User: What surface does this minibinder cover on its target, a DUF317 domain-containing protein from Streptomyces?

Target: MTAIEETGTARTGKSTQTGSSQLSAGEATRSLTLPHLPYADAVHAALAAAAMPPAVLEVGVRDAQPEAKRRAPVLFMRFVWPVGSTLLTDDVRSKGLTLAWSHVTGWSAHNAADDAELLEVDPLADPRLIAMAALDLAEQDLSLLWSPPDGTAGRWSEAVYLDIALVHFDEQDGGLR

Starting binder: MEAVLIVKDKKTGTISIIYASKEEAEELADELLEDGNYLVVMIDENGERQPGYVDEEDAEEMLEFAEKVLR

Computed backbone of the complex, before any changes:
């Protein structure tokens, strides 16, 4: 039951403005939000435009885990091309491909054989760069490191708004209590 | 991509929205419900809840979440 008012956007303007942030700190039910949905949508659109539409898109939040080093919720998304997808070349097709994102660790690639690789891109990388990564990884085993093309270090055009929303998301959780 | 699942993992508190074809969503929903640790609501492309995935009381909470997030 925190007395701190949030001055956020539409979500915190519900009461008389003065009470828009009524959260109880220790036992309060946290407001569940998915501020990263617009980024997921932008990445999905870029993937579709590159003829790499995923079969599954998942966007969610993992609750704080008592034993985890990070004791606050984690926002995530996943783009899945399953084993057998015709968008993957033969060697990759047998393992599938998942591009994963979390607001804590950024972008990574995974497959059903438990191979995993952190992608050398900004956590809020331009969706078109993520689409390029998908195209490359559709043809390249994860045992080989992927690197972005030279001169492709751009950020998503709306990254600043998500940066702000992520700060607010972490502040609502108390970051680390 | 014609179906949306709203999924809650009862053990971890993970809540997610999954977009997939109806066939893939139905298969995934069946697997999650068989596991027993998940609540699953399936919503078609018209925004209508598909019957048969959770009991009525649990579905109401999940649908309120979906409306809040998807709006």
């Amino acid at each position: 039951m925190t007395a701190i008012e949030e001055t956020g956007t539409a979500r915190t303007g519900k009461s008389t403005q003065t009470g828009s942030s009524q959260l109880s700190a220790g036992e309060a039910t946290r407001s569940l939000t998915l501020p990263h949905l617009p980024y997921a949508d932008a990445v999905h659109a870029a993937l579709a435009a590159a003829a790499m539409p995923p079969a599954v898109l998942e966007v969610g939040v993992r609750d704080a885990q008592p034993e985890a080093k990070r004791r606050a919720p984690v926002l995530f998304m996943r783009f899945v091309w399953p084993v057998g997808s015709t968008l993957l070349t033969d060697d990759v097709r047998s393992k599938g491909l998942t591009l994963a994102w979390s607001h804590v660790t950024g972008w990574s690639a995974h497959n059903a054989a438990d191979d995993a690789e952190l992608l050398e891109v900004d956590p809020l990388a331009d969706p078109r760069l993520i689409a390029m990564a998908a195209l490359d990884l559709a043809e390249q085993d994860l045992s080989l490191l992927w690197s972005p093309p030279d001169g492709t270090a751009g950020r998503w055009s709306e990254a600043v708004y998500l940066d702000i929303a992520l700060v607010h998301f972490d502040e609502q959780d108390g970051g680390l209590r | 991509m014609e179906a949306v699942l709203i999924v809650k993992d009862k053990k971890t508190g993970t809540i997610s929205i999954i977009y997939a074809s109806k066939e893939e969503a139905e298969e995934l929903a069946d697997e999650l419900l068989e596991d027993g640790n998940y609540l699953v609501v399936m919503i078609d492309e018209n925004g209508e809840r598909q019957p048969g995935y959770v009991d009525e009381e649990d579905a109401e909470e999940m649908l309120e979440f979906a409306e809040k997030v998807l709006r």

Advisor: It covers an exposed strand edge and a neighbouring helical region. The binder's second strand pairs with the target's, forming backbone hydrogen bonds to target Leu57, Val59 and Val61, while its second helix rests against target Leu32 and Leu34. All structures and binding effects here are predicted, not measured. Each variant is compared with the reference, the best design so far.

User: What happens with serine 16 to alanine and alanine 29 to valine in the binder?

Advisor: Predicted binding is weaker. Binder Ser16, on the pairing strand, hydrogen-bonds to target Glu58. Alanine still touches that glutamate but has no hydroxyl to offer, and the binder shifts. Position 29, in the binder's first helix, makes no lasting target contact either way. The lost bond is a plausible cause, though the edits are not separated.

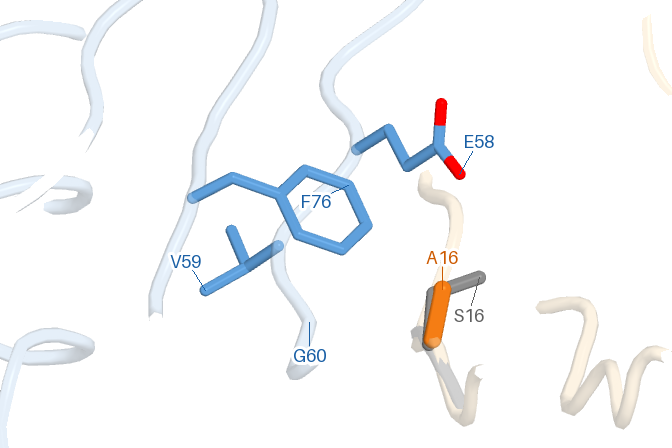
Serine 16 to alanine near target Glu58 and Phe76, with the old side chain gray, the new one orange and target residues blue. Here and below, any dashes link polar atoms that lie close in one sampled model; a bond that most other predictions lack is treated as absent in the text.

User: And methionine 1 to tryptophan with serine 16 to tyrosine?

Advisor: The modelled interface deteriorates sharply. At the binder's tip, Met1 touches target Pro54 and Val56, and tryptophan extends this to His44, Ala55 and Leu57. Tyr16 leaves target Glu58 for Phe76, and the binder repositions. A large ring may fit poorly where serine made a short polar link.

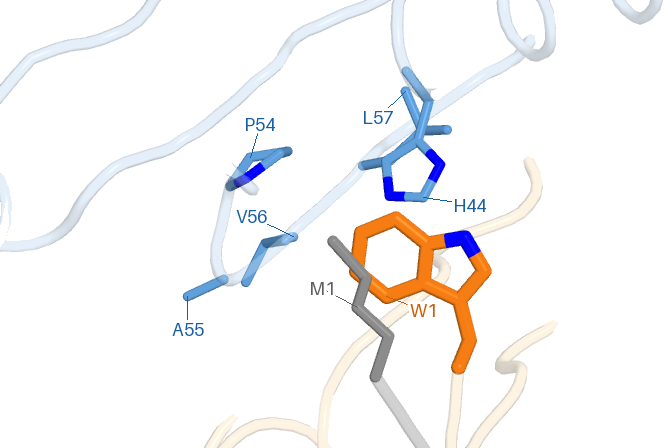
Methionine 1 to tryptophan by target His44, Pro54 and Val56, with the old binder laid onto the new pose.

User: What about threonine 14 to isoleucine and isoleucine 18 to tyrosine?

Advisor: This variant ranks far worse. Both sit on the pairing strand, where binder Thr14 lies against target Arg62 and Phe76, and binder Ile18 against target Glu58. The variant cannot be placed reliably, so there are no new contacts to explain the result.

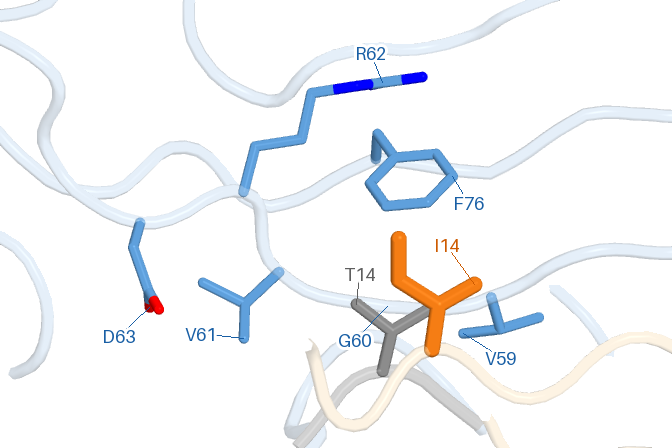
Threonine 14 to isoleucine, with target Arg62, Asp63 and Phe76.

User: Serine 16 to aspartate, together with isoleucine 18 to methionine?

Advisor: These edits are expected to hurt badly. Both original side chains meet target Glu58, and the variant has no trustworthy bound position. Aspartate would put a negative charge beside that glutamate, so repulsion is a reasonable guess, but methionine may contribute too.

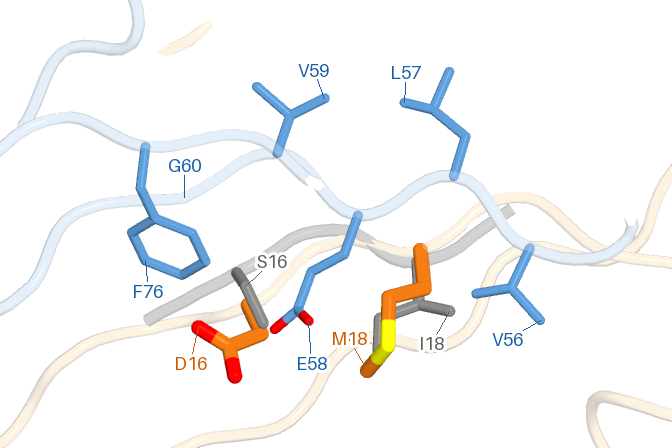
Serine 16 to aspartate and isoleucine 18 to methionine near target Glu58, with the variant laid onto the earlier design's pose.

User: How does methionine 1 to tryptophan do with glutamate 24 to valine?

Advisor: Predicted binding is essentially unchanged. The binder moves, and Trp1 trades target Pro54 and Val56 for His44 and Leu57. In the binder's first helix, Glu24 grazes target Ala55, and valine grazes Val56 as well. Tryptophan seems tolerable here, which casts suspicion on Tyr16 in the earlier pair without proving it responsible.

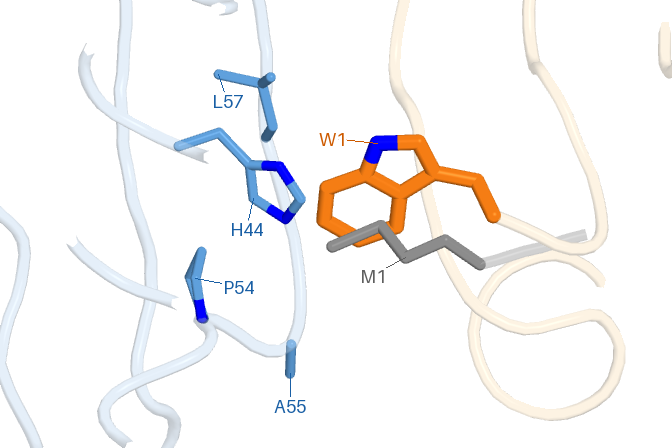
Methionine 1 to tryptophan beside target His44 and Leu57, with the old binder laid onto the new pose.

User: What of tyrosine 19 to alanine and glutamate 24 to aspartate?

Advisor: The pair is predicted to diminish binding. Binder Tyr19, on the pairing strand, both bonds to the backbone of target Leu57 and leans against that residue. Alanine keeps the bond but loses the packing, touching target Arg11 in a shifted pose. Binder Asp24 still only brushes target Ala55. Removing the ring may leave the leucine poorly covered.

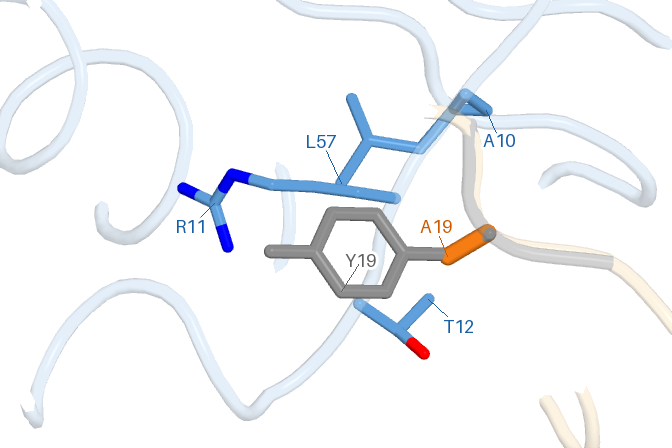
Tyrosine 19 to alanine near target Arg11 and Leu57, with the old binder laid onto the new pose.

User: Isoleucine 15 to leucine, plus phenylalanine 65 to glutamate?

Advisor: It ranks worse. Binder position 15 keeps its backbone bond to target Val61. In the binder's second helix, Phe65 lies against target Leu32, whereas glutamate finds no stable partner and the binder shifts. A charge suits that greasy contact poorly, though Leu15 may share the blame.

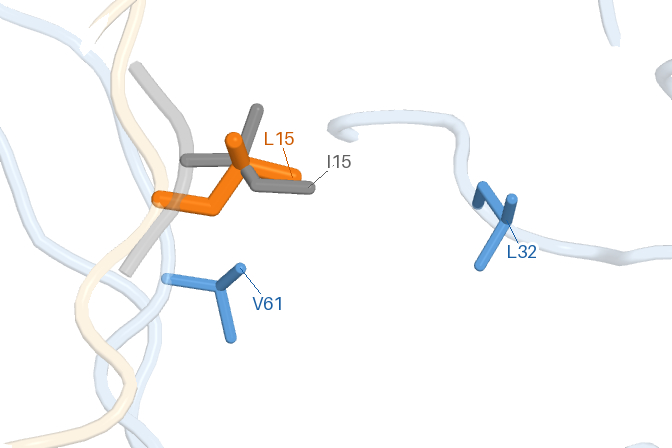
Isoleucine 15 to leucine, with target Leu32 and Val61.

User: And isoleucine 15 to arginine with tyrosine 38 to histidine?

Advisor: Predicted binding is stronger, and this variant becomes the reference. Binder Arg15 retains the backbone bond to target Val61, while position 38, on the third strand, stays off the target. Elsewhere, binder Lys68 gains contact with target Thr29, and binder Ile17 loses target Leu34. These contacts do not clearly explain the gain or assign it to either edit.

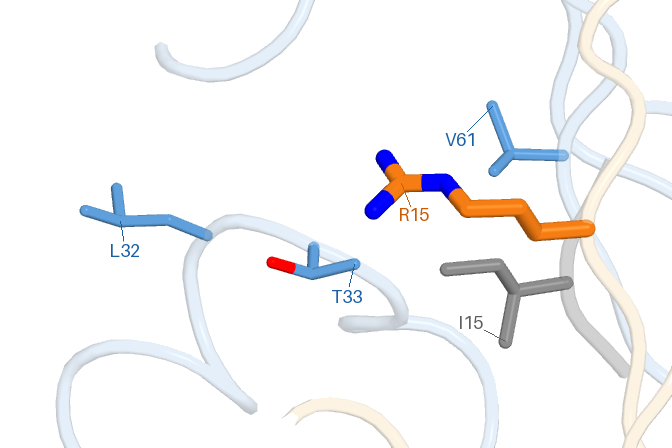
Isoleucine 15 to arginine among target Leu32, Thr33 and Val61.

User: What about isoleucine 43 to phenylalanine and lysine 68 to glutamine?

Advisor: The modelled interface improves, so both edits join the reference. In the binder's second helix, Lys68 touches target Thr29. Glutamine keeps that contact and also reaches target Thr33, forming a hydrogen bond, as suits an amide beside a hydroxyl-bearing residue. Binder Ile17 now nestles against target Val59. Position 43, on the third strand, has no lasting target contact before or after, but could contribute through the fold.

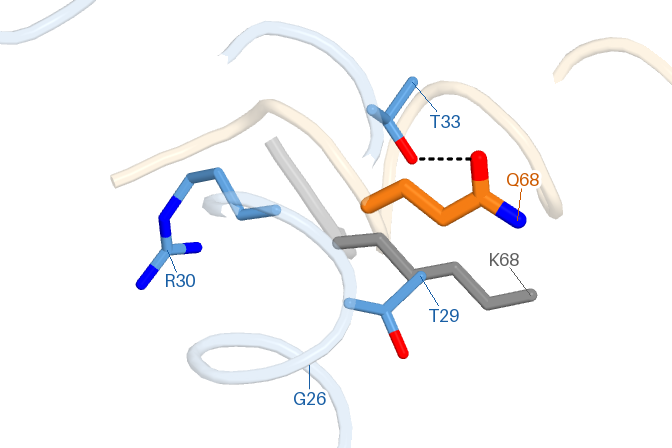
Lysine 68 to glutamine beside target Thr29, Arg30 and Thr33.

User: How about serine 16 to alanine with arginine 49 to leucine?

Advisor: This is expected to hurt. Binder Ala16 again touches target Glu58 without the hydrogen bond, and the binder moves. Loop position 49 stays clear of the target with either side chain. Seeing this pattern with a different partner edit strengthens the inference that the serine hydroxyl matters.

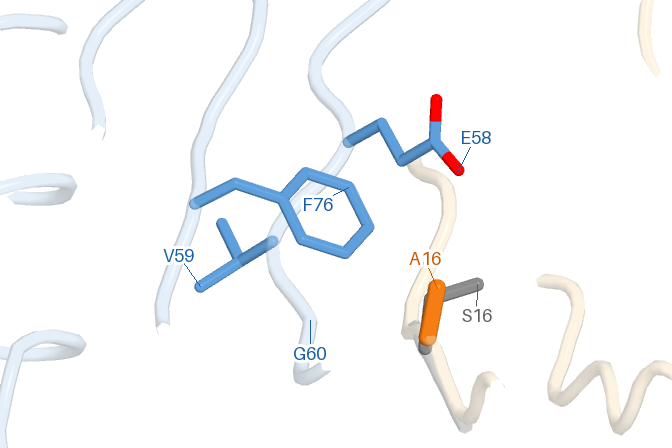
Serine 16 to alanine near target Glu58 and Phe76, with the old binder laid onto the new pose.

User: Tyrosine 19 to histidine and alanine 20 to phenylalanine?

Advisor: Predicted binding is much weaker. Binder His19 keeps the backbone bond to target Leu57 but loses tyrosine's packing. Next along the strand, Ala20 skims target Ala55 and Val56, whereas phenylalanine presses against Val56. Binder Met1 loses target His44 and Val56, and binder Ile17 swaps target Val59 for Leu34. The added bulk may displace Met1 while the smaller, more polar histidine covers the leucine less well.

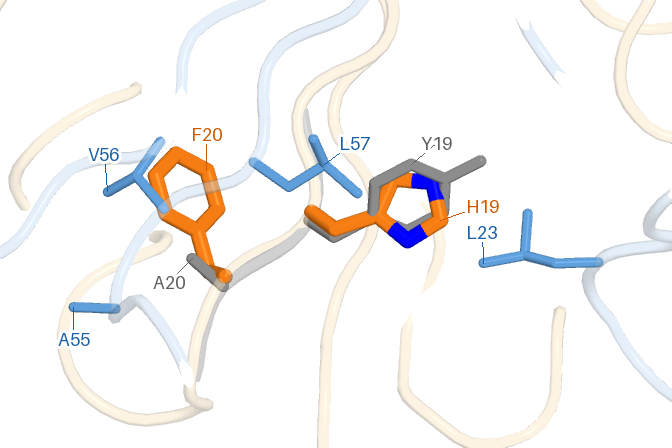
Tyrosine 19 to histidine and alanine 20 to phenylalanine by target Val56 and Leu57, with the old binder laid onto the new pose.

User: What do arginine 15 to glycine and serine 16 to threonine do?

Advisor: The modelled interface deteriorates severely. In the reference, binder Arg15 both bonds to and rests against target Val61, and binder Ser16 bonds to target Glu58. The replacements only graze the target. The binder shifts, and its Thr14, Ile17 and Phe65 lose target Phe76, Val59 and Thr33, respectively. Flexible glycine may loosen the strand, and threonine, despite its hydroxyl, does not reproduce serine's bond.

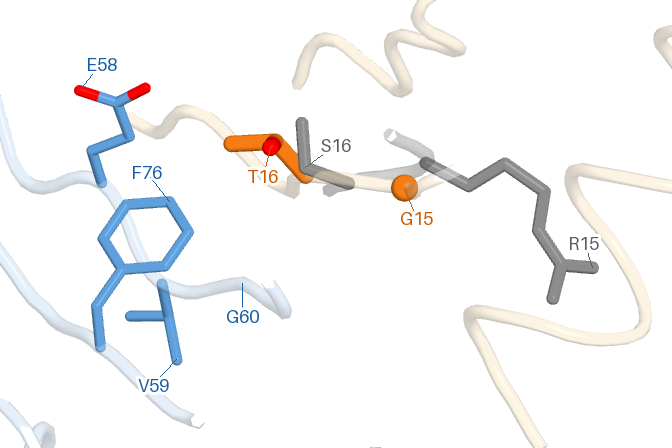
Arginine 15 to glycine and serine 16 to threonine near target Glu58, Val59 and Gly60, with the old binder laid onto the new pose.

User: And threonine 14 to isoleucine with arginine 15 to leucine?

Advisor: These are predicted to diminish binding greatly. Binder Ile14 keeps threonine's contacts with target Arg62 and Phe76 and adds Val61. Binder Leu15 retains the backbone bond to target Val61 but loses arginine's packing there. Such modest changes do not account for so large a drop.

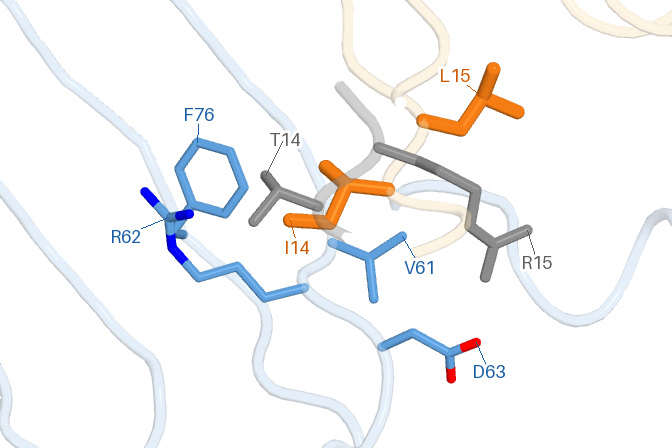
Threonine 14 to isoleucine and arginine 15 to leucine, with target Val61, Arg62 and Phe76.

User: Glutamate 24 to glutamine, along with glutamine 68 to glutamate?

Advisor: It ranks about the same, and the reference stays. Binder position 24 loosens its contact with target Ala55. Binder Glu68 gives up glutamine's packing and hydrogen bond, merely brushing target Arg30 and Thr33. Binder Met1 loses target His44, Pro54 and Val56, while binder Ile17 gains target Leu34. The losses apparently cost little or are offset, so the bond to Thr33 seems dispensable.

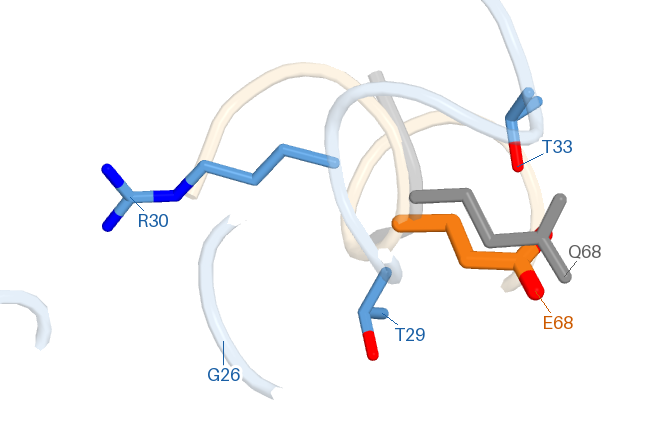
Glutamine 68 to glutamate near target Thr29, Arg30 and Thr33.

User: What about arginine 15 to leucine with glutamate 24 to aspartate?

Advisor: Predicted binding is weaker. Binder Leu15 again keeps only the backbone bond to target Val61, and the shorter Asp24 scarcely reaches target Ala55. The binder shifts, its Ile17 moving from target Val59 to Leu34. Arginine's long side chain may cover Val61 better than branched leucine, though neither edit is isolated.

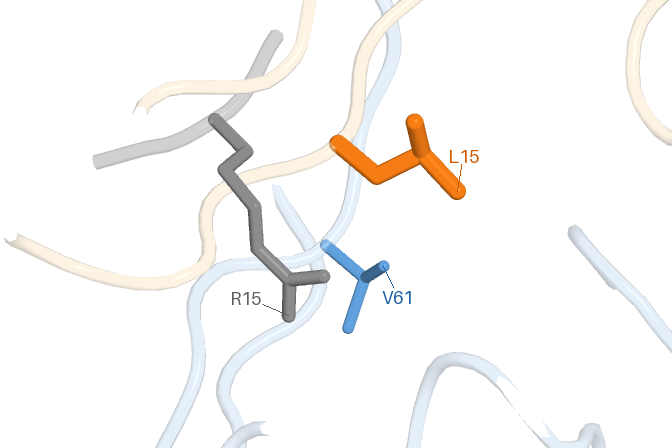
Arginine 15 to leucine beside target Val61.

User: Tyrosine 19 to isoleucine and leucine 70 to glutamate?

Advisor: The variant ranks worse. Binder Ile19 preserves both the bond and the packing with target Leu57. Near the binder's end, Glu70 loses leucine's faint contact with target Arg30. Binder Ala20 gains target Val56, but binder Met1 loses Pro54 and Val56, and binder Ile17 loses Val59. Touching Leu57 is apparently not enough, and tyrosine's shape may help seat its neighbours.

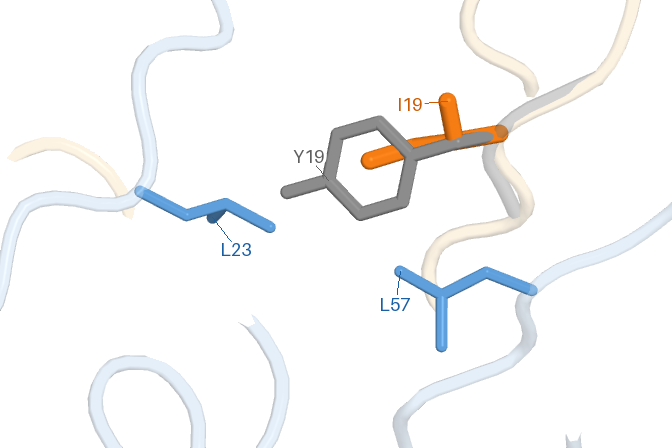
Tyrosine 19 to isoleucine near target Leu23 and Leu57, with the old binder laid onto the new pose.

User: And isoleucine 18 to lysine with glutamine 68 to asparagine?

Advisor: They are expected to hurt. Binder Lys18 keeps isoleucine's contact with target Glu58 and adds a salt bridge, but also approaches the positive target Arg78, which may cancel the benefit. The shorter Asn68 loses target Thr29 and Thr33, and binder Met1 loses target His44, Pro54 and Val56.

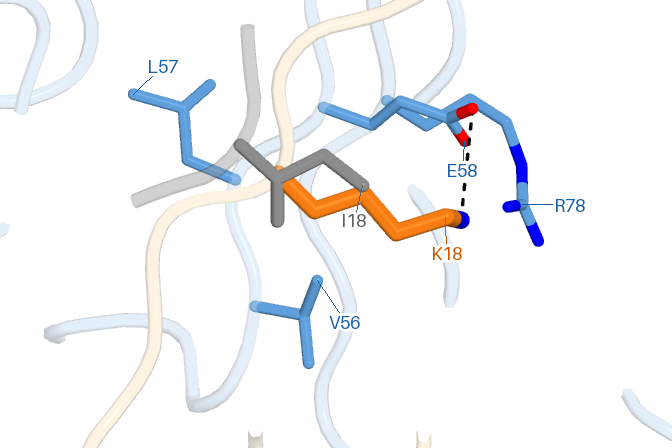
Isoleucine 18 to lysine, with target Glu58 and Arg78.

User: Which design is best overall?

Advisor: The one combining isoleucine 15 to arginine, tyrosine 38 to histidine, isoleucine 43 to phenylalanine and lysine 68 to glutamine. It ranks far better than the start, with a confidently modelled interface.

Final binder: MEAVLIVKDKKTGTRSIIYASKEEAEELADELLEDGNHLVVMFDENGERQPGYVDEEDAEEMLEFAEQVLR

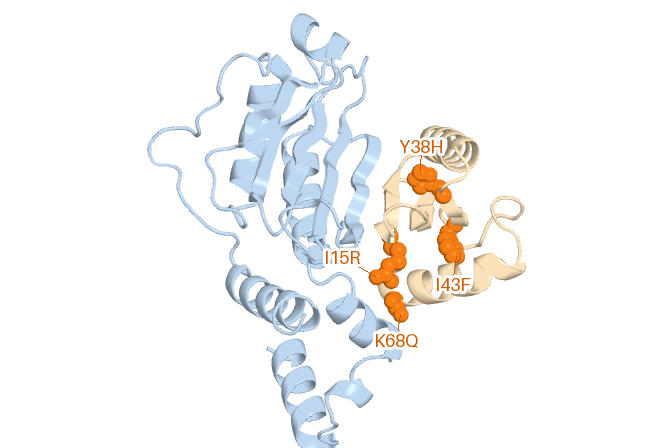
The whole final complex, with the target pale blue, the binder pale orange and side chains that differ from the start as orange spheres.

User: So what does this target want from a binder?

Advisor: The predictions favor a strand whose positions 15, 17 and 19 pair with the backbone of target Val61, Val59 and Leu57. Along it, they favor small, polar Thr14 by target Arg62 and Phe76, long Arg15 over Val61, Ser16's hydroxyl and nonpolar Ile18 at Glu58, nonpolar Ile17 on Val59, and aromatic Tyr19 against Leu57.

Around that strand, the best model places hydrophobic binder Phe65 and Val69 against target Thr33 and Leu34, polar Gln68 by Thr29 and Thr33, and Arg71 in a salt bridge with target Asp41. Binder positions 1, 24 and 68 tolerate some substitutions.

Since the edits come in pairs, the warnings are inferences. The predictions argue against replacing binder Ser16 or Tyr19, and against isoleucine at 14, glycine or leucine at 15, bulk at 20 and negative charge at 65. They also suggest caution with any positive charge that reaches target Glu58 but lands beside Arg78.